Side-chain changes in a minibinder against a family 2 glycosyltransferase

A tyrosine stood out from a helix of the target, a glycosyltransferase family 2 protein from Pseudomonadota, with a leucine and several lysines nearby and a group of phenylalanines across the site. The structures here were computer models and the binding effects were predicted from them; nothing was measured.

Target sequence: MRMIKISAVVICFNNEDSIEQCLQSLHMADEIIVLDSFSSDGTLNLLQQFDCTVHQQTFKGFARQKQDAINLATHDWVLLLDSDEFLTTQAQDTIKTWSQNTPNAAAYELPRREWLFWQWSRPWVRMNKFVRLFDRHQAQVSSDLVHESIKSSGQIADLNAVIKHRGETSIKIKISKINQYSQLAAEQKFKQGTRVTIMRLLFYPIWYFFKQYFLRRQIFNGVAGLINAVINSYYAFLKYAKLYELQKNKN

Starting binder sequence: SKTAEILAGLSPEQQQEVEQRLIIVQGNSGSPPAEFADDDSGDDAEERTDGLAKMFAAEVLREARQ

Folding the sequences together gives this model.
Amino acid sequence: MRMIKISAVVICFNNEDSIEQCLQSLHMADEIIVLDSFSSDGTLNLLQQFDCTVHQQTFKGFARQKQDAINLATHDWVLLLDSDEFLTTQAQDTIKTWSQNTPNAAAYELPRREWLFWQWSRPWVRMNKFVRLFDRHQAQVSSDLVHESIKSSGQIADLNAVIKHRGETSIKIKISKINQYSQLAAEQKFKQGTRVTIMRLLFYPIWYFFKQYFLRRQIFNGVAGLINAVINSYYAFLKYAKLYELQKNKN
Amino acid sequence: SKTAEILAGLSPEQQQEVEQRLIIVQGNSGSPPAEFADDDSGDDAEERTDGLAKMFAAEVLREARQ
């Protein structure tokens, strides 16, 4: 039997509400490395309660911060976790079992379950996957910040070890995000010369709702899933409505 | 990455405020929520993050002048 040593890596800034649960879920790792961006809340005091190595540096962007944190690891295999995330007990057990065998890939994608207003998203709902367990000598953090990703020179496999993400997302905050993202997306499309038709304005949001609610199975989240699917379809509408507005107002 | 350049023009306190606002919008991962991913592709993640950082930096500087 073989034990692969794992360096858990976390970047943080002012995460006093989540960092304790995050680090508690990493107890199966052989080391825990935390890169802090000079937190001013209770984060640093909470970190003192854990057997972890704390480094501090000014924030240089998420991709750069993560890569710098990975470079502090002492073991070949890195488990990257966000400070507002934690491993389920099932994930902890799965990773421990994985470490007892020869890896069959250079990197592993782990599924993430989202907090949705007042509940965890149900297991039957589609979960996004993220590369979080990898050989740091075969992988690098991508500069593509839309999809914070670990580029790997080797094979990428699935590991069914569920991560929970406790974002502090309310309907109010989600609507605020929609206003910002739809404006940025519309402006980017306008600069690219993308034109929106009335047909796309009318039908794309309808399609987006059906995709979210039925194909991505938000229907299984009940009322929270319905609200989420409607808000997501409104984002799709608002993006193209703002693009249409830019088209009408050009000089 | 232009984020580091944008932040370098701010005081340390202002840099932390911009980071906090970025975390609220993009989470600690720095990725937008998957529901905001554009189905018709062509999104430049770095450009969007740089745009948000620039917007928040301008807001923080404007607030400091009040």
């Amino acid at each position: 039997m073989r034990m692969i040593k794992i360096s858990a890596v976390v970047i943080c800034f002012n995460n006093e509400d989540s960092i304790e649960q995050c680090l508690q879920s990493l107890h199966m790792a052989d080391e825990i490395i935390v890169l802090d961006s000079f937190s001013s809340d209770g984060t640093l005091n909470l970190l003192q309660q854990f057997d972890c190595t704390v480094h501090q540096q000014t924030f240089k962007g998420f991709a750069r911060q993560k890569q710098d944190a990975i470079n502090l690891a002492t073991h070949d295999w890195v488990l990257l976790l966000d400070s507002d995330e934690f491993l389920t007990t099932q994930a902890q057990d799965t990773i421990k079992t994985w470490s007892q065998n020869t890896p069959n890939a250079a990197a592993y994608e782990l599924p993430r379950r989202e907090w949705l207003f007042w509940q965890w998203s149900r297991p039957w709902v589609r979960m996004n996957k993220f590369v979080r367990l990898f050989d740091r000598h075969q992988a690098q953090v991508s500069s593509d910040l839309v999809h914070e990703s670990i580029k790997s020179s080797g094979q990428i496999a699935d590991l069914n070890a569920v991560i929970k993400h406790r974002g502090e997302t309310s309907i109010k905050i989600k609507i605020s995000k929609i206003n910002q993202y739809s404006q940025l997306a519309a402006e980017q499309k306008f600069k690219q010369g993308t034109r929106v038709t009335i047909m796309r304005l009318l039908f794309y949001p309808i399609w987006y709702f059906f995709k979210q609610y039925f194909l991505r199975r938000q229907i299984f989240n009940g009322v929270a899933g319905l609200i989420n699917a409607v808000i997501n379809s409104y984002y799709a509408f608002l993006k193209y409505a703002k693009l249409y507005e830019l088209q009408k107002n050009k000089n | 990455s232009k984020t580091a350049e944008i932040l370098a023009g701010l005081s340390p306190e202002q840099q932390q405020e911009v980071e906090q606002r970025l975390i609220i919008v993009q989470g600690n991962s720095g990725s937008p929520p998957a529901e905001f991913a554009d189905d018709d592709s062509g999104d430049d993640a770095e450009e969007r993050t740089d745009g948000l950082a620039k917007m928040f930096a301008a807001e923080v500087l404007r607030e400091a002048r009040q």

That tyrosine, Tyr181, met the second, third and fourth helices of the 66-residue binder, while the first and second helices covered target Phe13, Phe59 and Phe62. Each mutant was made from and compared with the working design, the best sequence up to that point.

1. Changing binder Glu19 to Ile and Asn28 to Pro was predicted to weaken binding. Glu19 had lain against target Phe13 and Phe59 and hydrogen-bonded to Ser37, while Asn28, in a loop, bonded to target Ser83. Proline lacks that amide and restricts the backbone, a possible cost, but the mutant could not be placed reliably.

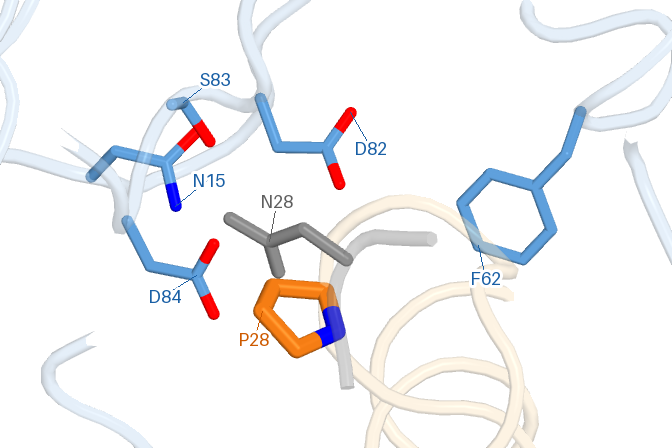
Binder Asn28 to Pro near target Ser83 and Asp84, with the old side chain gray, the new one orange and target residues blue. Dashes in these pictures mark polar contacts in a single prediction; the text counts only contacts that most of the models share.

2. Glu46 to Ala, in the fourth helix, left predicted binding about the same and was not kept. The glutamate had grazed target Ser143 and Leu145, and alanine only brushed Asp144 and Val146, suggesting a peripheral position.

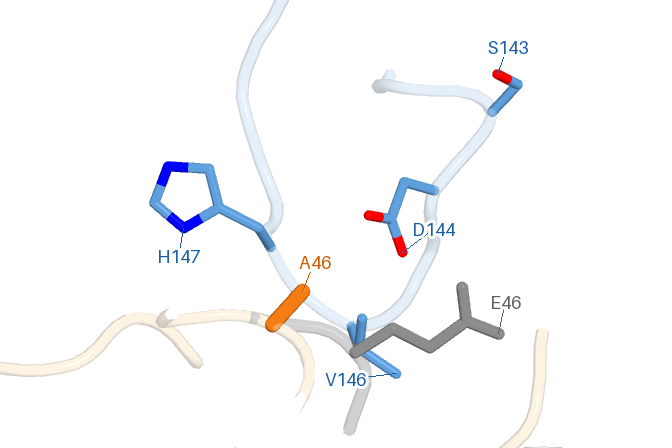
Binder Glu46 to Ala beside target Ser143, Asp144 and Val146.

3. Leu7 to Asp, in the first helix, was strongly disfavored by the calculation. Leucine had rested on target Phe59. No dependable arrangement emerged, but a carboxylate would probably be costly to bury against that ring.

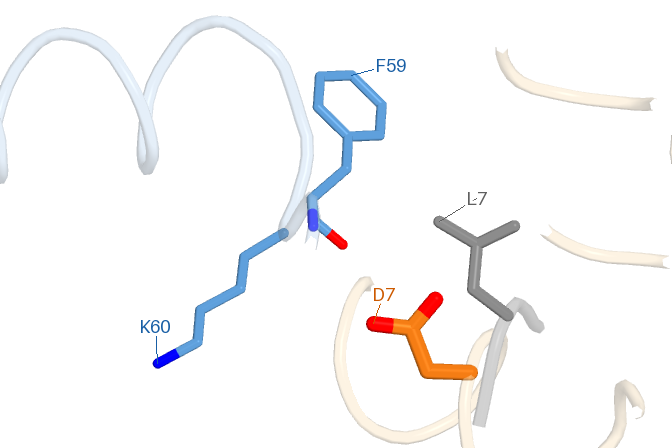
Binder Leu7 to Asp, overlaid on the earlier pose, near target Phe59 and Lys60.

4. With Gln20 to Phe and Val25 to Gln, both in the second helix, the mutant came out far behind in the prediction. Gln20 had skimmed target Phe13 and Asn14, whereas Val25 sat against Tyr181. Losing that nonpolar contact may have mattered, though the mutant's placement was uncertain and neither mutation was tested alone.

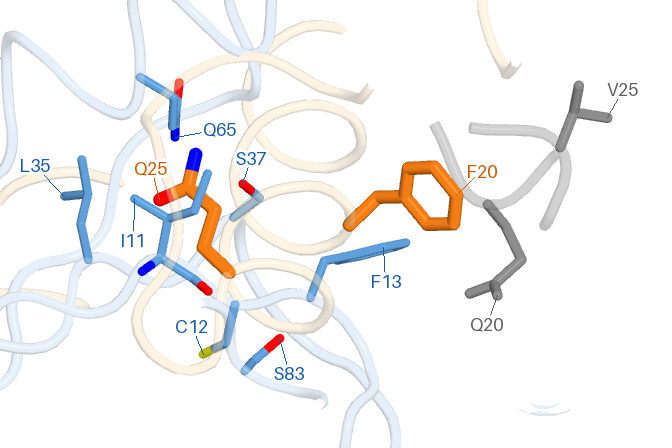
Binder Gln20 to Phe and Val25 to Gln, overlaid on the earlier pose, with target Ile11, Phe13 and Ser83.

5. Glu19 to Ile together with Asp40 to Phe was predicted to boost binding greatly, and both were carried forward. Ile19 stayed against target Phe13 and Phe59 without the bond to Ser37. In the third helix, position 40 traded salt bridges to target Lys189 and Arg200 and a hydrogen bond to Tyr240 for packing against Tyr181, Leu184 and Ala185. Both mutations plausibly matched nonpolar surfaces better than the acids had, which also cast suspicion on Pro28 in the first mutant.

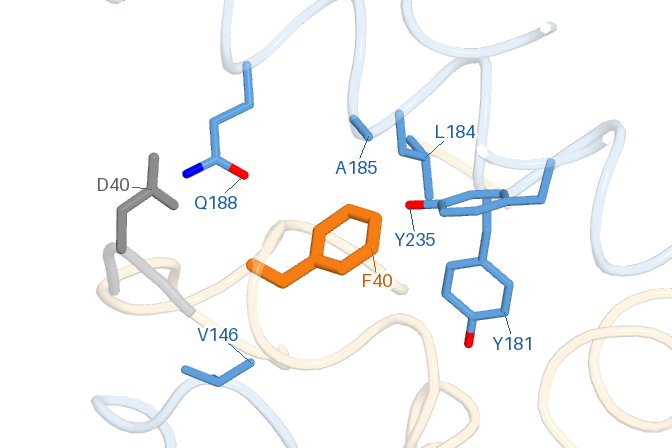
Binder Asp40 to Phe, with the old binder overlaid on the new pose, near target Tyr181, Leu184 and Ala185.

6. Phe56 to Asn, in the fourth helix, was predicted to diminish binding sharply. The ring's marginal contact with target Gln180 did not explain this, and the mutant had no trustworthy placement. Asparagine, a poor helix former, may have unsettled the binder itself.

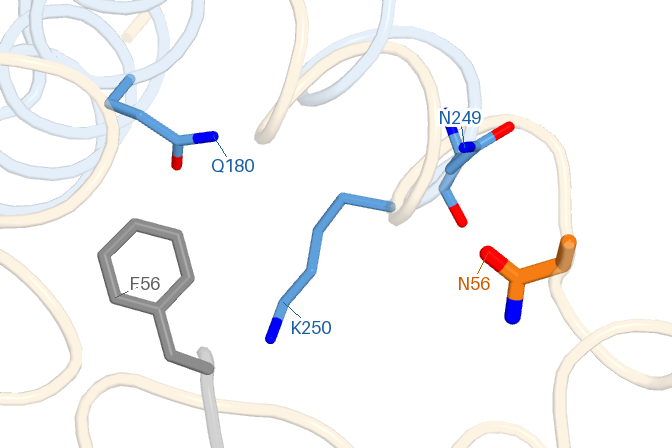
Binder Phe56 to Asn, overlaid on the earlier pose, near target Gln180.

7. The pairing of Thr3 to Gln with Met55 to Asn fell far behind in the prediction. Thr3, in the first helix, had lain along target Phe59, Lys60 and Gly61, while Met55, in the fourth, just reached Gln180. The modelled complex was too uncertain to assign a cause.

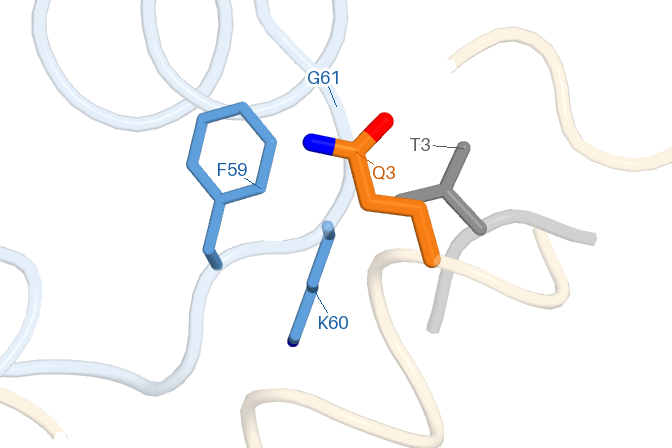
Binder Thr3 to Gln, overlaid on the earlier pose, beside target Phe59, Lys60 and Gly61.

8. Phe40 to Ser was predicted to weaken binding, so phenylalanine stayed. Serine gave up the packing against target Tyr181, Leu184 and Ala185 and merely grazed Val146. This single mutation suggested that the patch favored a large nonpolar partner.

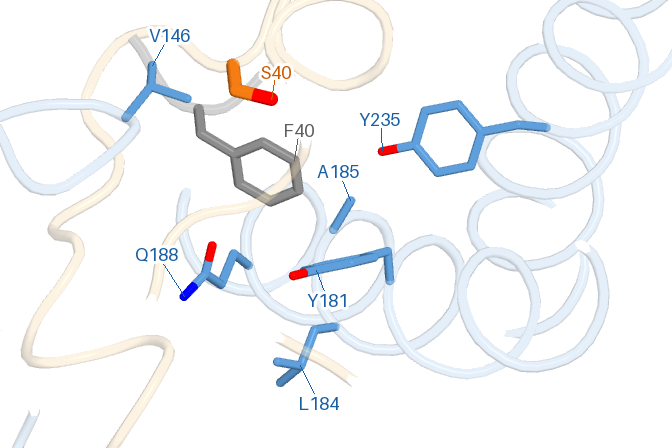
Binder Phe40 to Ser among target Val146, Tyr181, Leu184 and Ala185.

9. Val25 to Trp with Ser29 to Val was heavily disfavored by the calculation. Both new side chains reached target Val146 and Tyr181, but the binder shifted. The loop backbone at position 29 lost its hydrogen bond to target Lys66, and binder Leu7 left target Phe59. The added bulk may have been accommodated at the expense of contacts elsewhere.

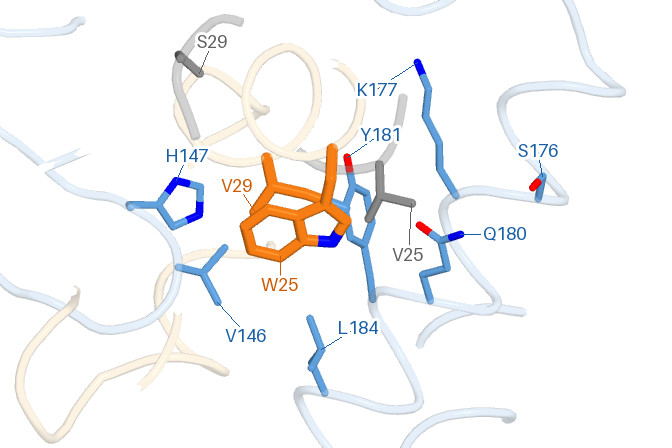
Binder Val25 to Trp and Ser29 to Val near target Val146, Gln180, Tyr181 and Leu184.

10. Asp43 to Met and Phe56 to Leu were together predicted to strengthen binding, and entered the working design. Loop residue 43 exchanged a hydrogen bond to target Gln188 for packing against Leu184 and Gln188, and Leu56 settled more closely on target Gln180. Methionine may have extended the nonpolar cover beside binder Phe40, though either mutation could have supplied the gain.

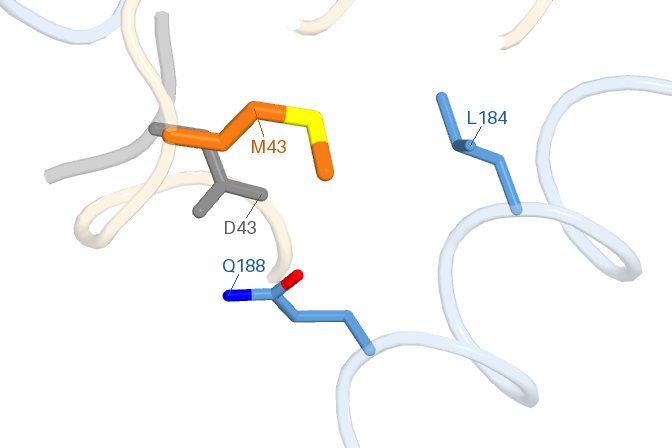
Binder Asp43 to Met beside target Leu184 and Gln188.

11. Gln16 to Leu plus Pro33 to Gln was predicted to diminish binding severely. Leu16, in the second helix, still met target Phe13 but could not hydrogen-bond to Ser40 or the Phe38 backbone. Loop residue 33 left target Tyr181 to bond with Glu168 and Lys174, and the first helix lost contacts with Phe59 and Lys60. The new bonds apparently did not repay those losses.

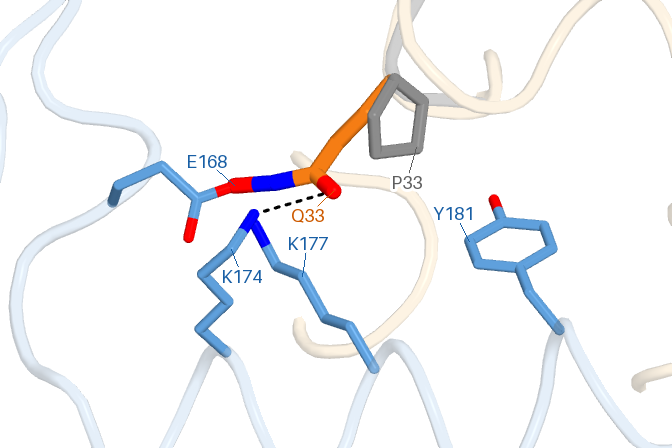
Binder Pro33 to Gln with target Glu168, Lys174 and Tyr181.

12. Glu35 to Tyr, in the third helix, came out behind in the prediction. Tyrosine removed a close approach of like charges at target Glu168 and hydrogen-bonded to both Glu168 and Lys174. It forfeited the salt bridge to Lys174, however, which was probably worth more.

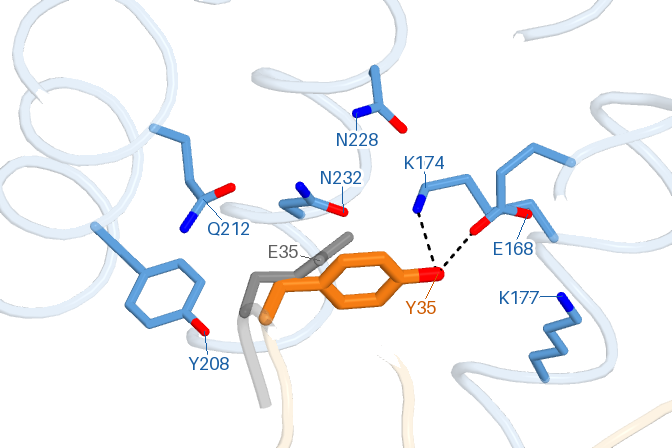
Binder Glu35 to Tyr among target Glu168, Lys174, Tyr208 and Asn232.

13. For Ala37 to Val, also in the third helix, the prediction was essentially unchanged, and alanine stayed. Valine made fuller contact with target His147, perhaps offset by losses elsewhere, including the bond from binder Gln20 to target Asn14.

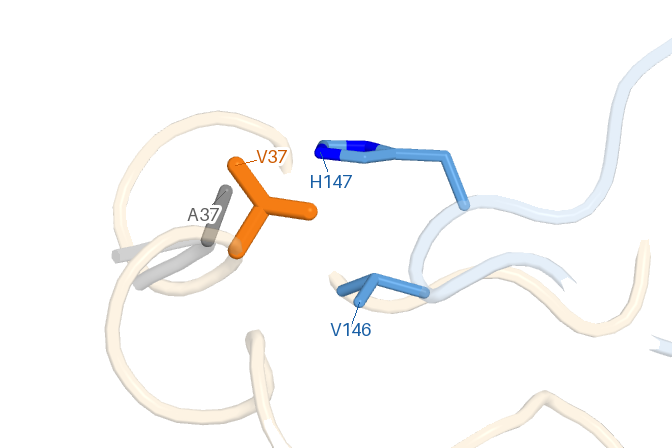
Binder Ala37 to Val beside target Val146 and His147.

14. Val25 to Leu came out about level in the prediction and was not adopted. Leucine remained against target Gln180 and reached Lys177, while a backbone hydrogen bond replaced the packing against Tyr181. The position seemed to tolerate a modestly larger aliphatic group.

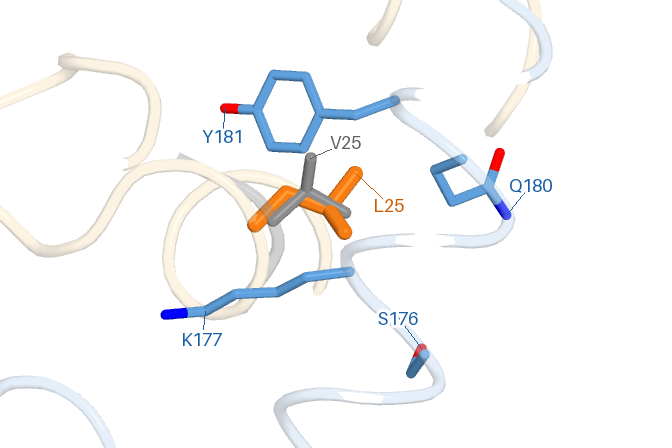
Binder Val25 to Leu near target Lys177, Gln180 and Tyr181.

15. Asp44 to Thr, in the loop before the fourth helix, was favored by the calculation and kept. Aspartate had pressed against target Ser143 and Asp144, whereas threonine only skirted that loop, and binder Met55 closed onto target Gln180. Removing a negative charge beside Asp144 probably relieved repulsion.

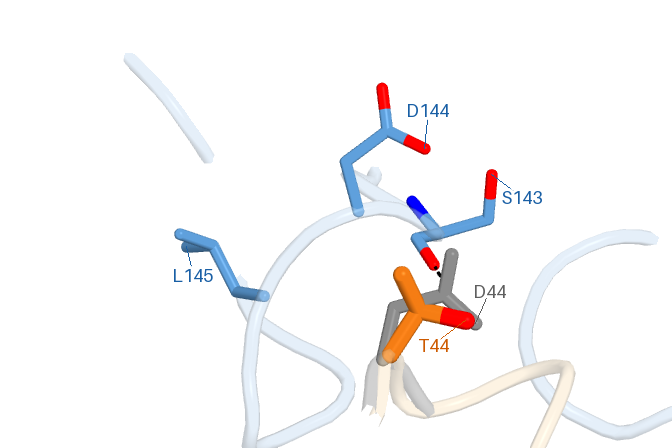
Binder Asp44 to Thr beside target Ser143, Asp144 and Leu145.

16. Combining Ser41 to Gln with Leu56 to Tyr was predicted to weaken binding. Loop residue 41, formerly just within reach of target Val146, gained a hydrogen bond to His147. Tyr56 stayed on target Gln180, but binder Val25 and Met55 lost their packing there, possibly displaced by the larger ring.

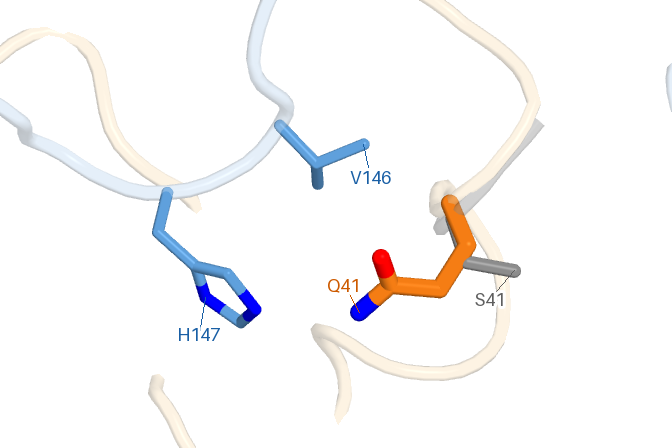
Binder Ser41 to Gln near target Val146 and His147.

17. Ile24 to Gln, in the second helix, made little difference to predicted binding and was not retained. Both side chains lay at the fringe of target Ile173, Ser176 and Lys177, where polarity apparently mattered little.

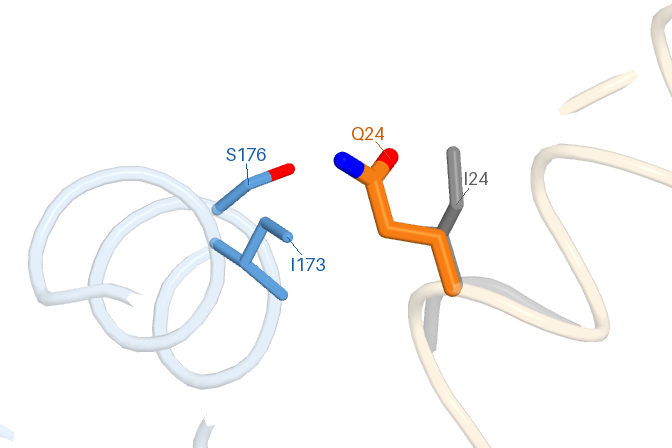
Binder Ile24 to Gln near target Ile173 and Ser176.

The best design overall was mutant 15, carrying Glu19 to Ile, Asp40 to Phe, Asp43 to Met, Asp44 to Thr and Phe56 to Leu. It came out far ahead of the start in the prediction, with a confidently modelled interface.

Final binder sequence: SKTAEILAGLSPEQQQEVIQRLIIVQGNSGSPPAEFADDFSGMTAEERTDGLAKMLAAEVLREARQ

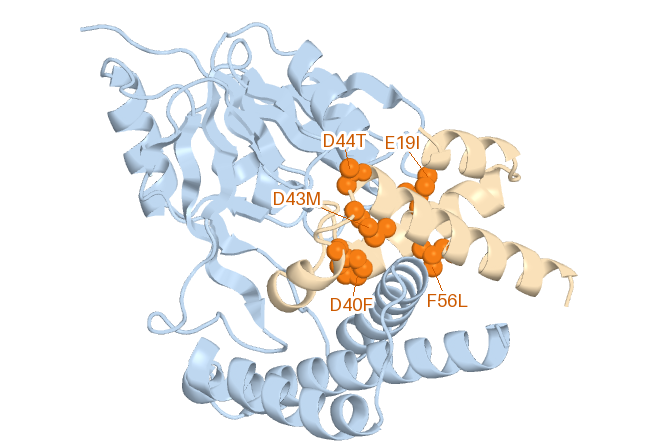
The final complex, with the target pale blue, the binder pale orange and side chains that differ from the start as orange spheres.

The predictions favored nonpolar cover over two target surfaces. Binder Leu7, Ile19, Leu22 and Ile23 covered target Phe13, Phe59 and Phe62. Around target Tyr181 and Leu184, the binder supplied aromatic rings at 36 and 40, prolines at 32 and 33, and aliphatic or methionine side chains at 25, 43 and 52, with Met55 and Leu56 against target Gln180. Polar groups suited places with a definite partner: binder Gln16 with target Ser40, Asn28 with target Ser83, and the acid at 35 with target Lys174.

The calculation disfavored an acid facing target Phe59 or Asp144, and small polar residues at binder positions 40 and 56. On the less certain evidence of paired mutations, it also argued against proline at 28, glutamine or tryptophan at 25, and new local contacts that came with the first helix lifting off target Phe59.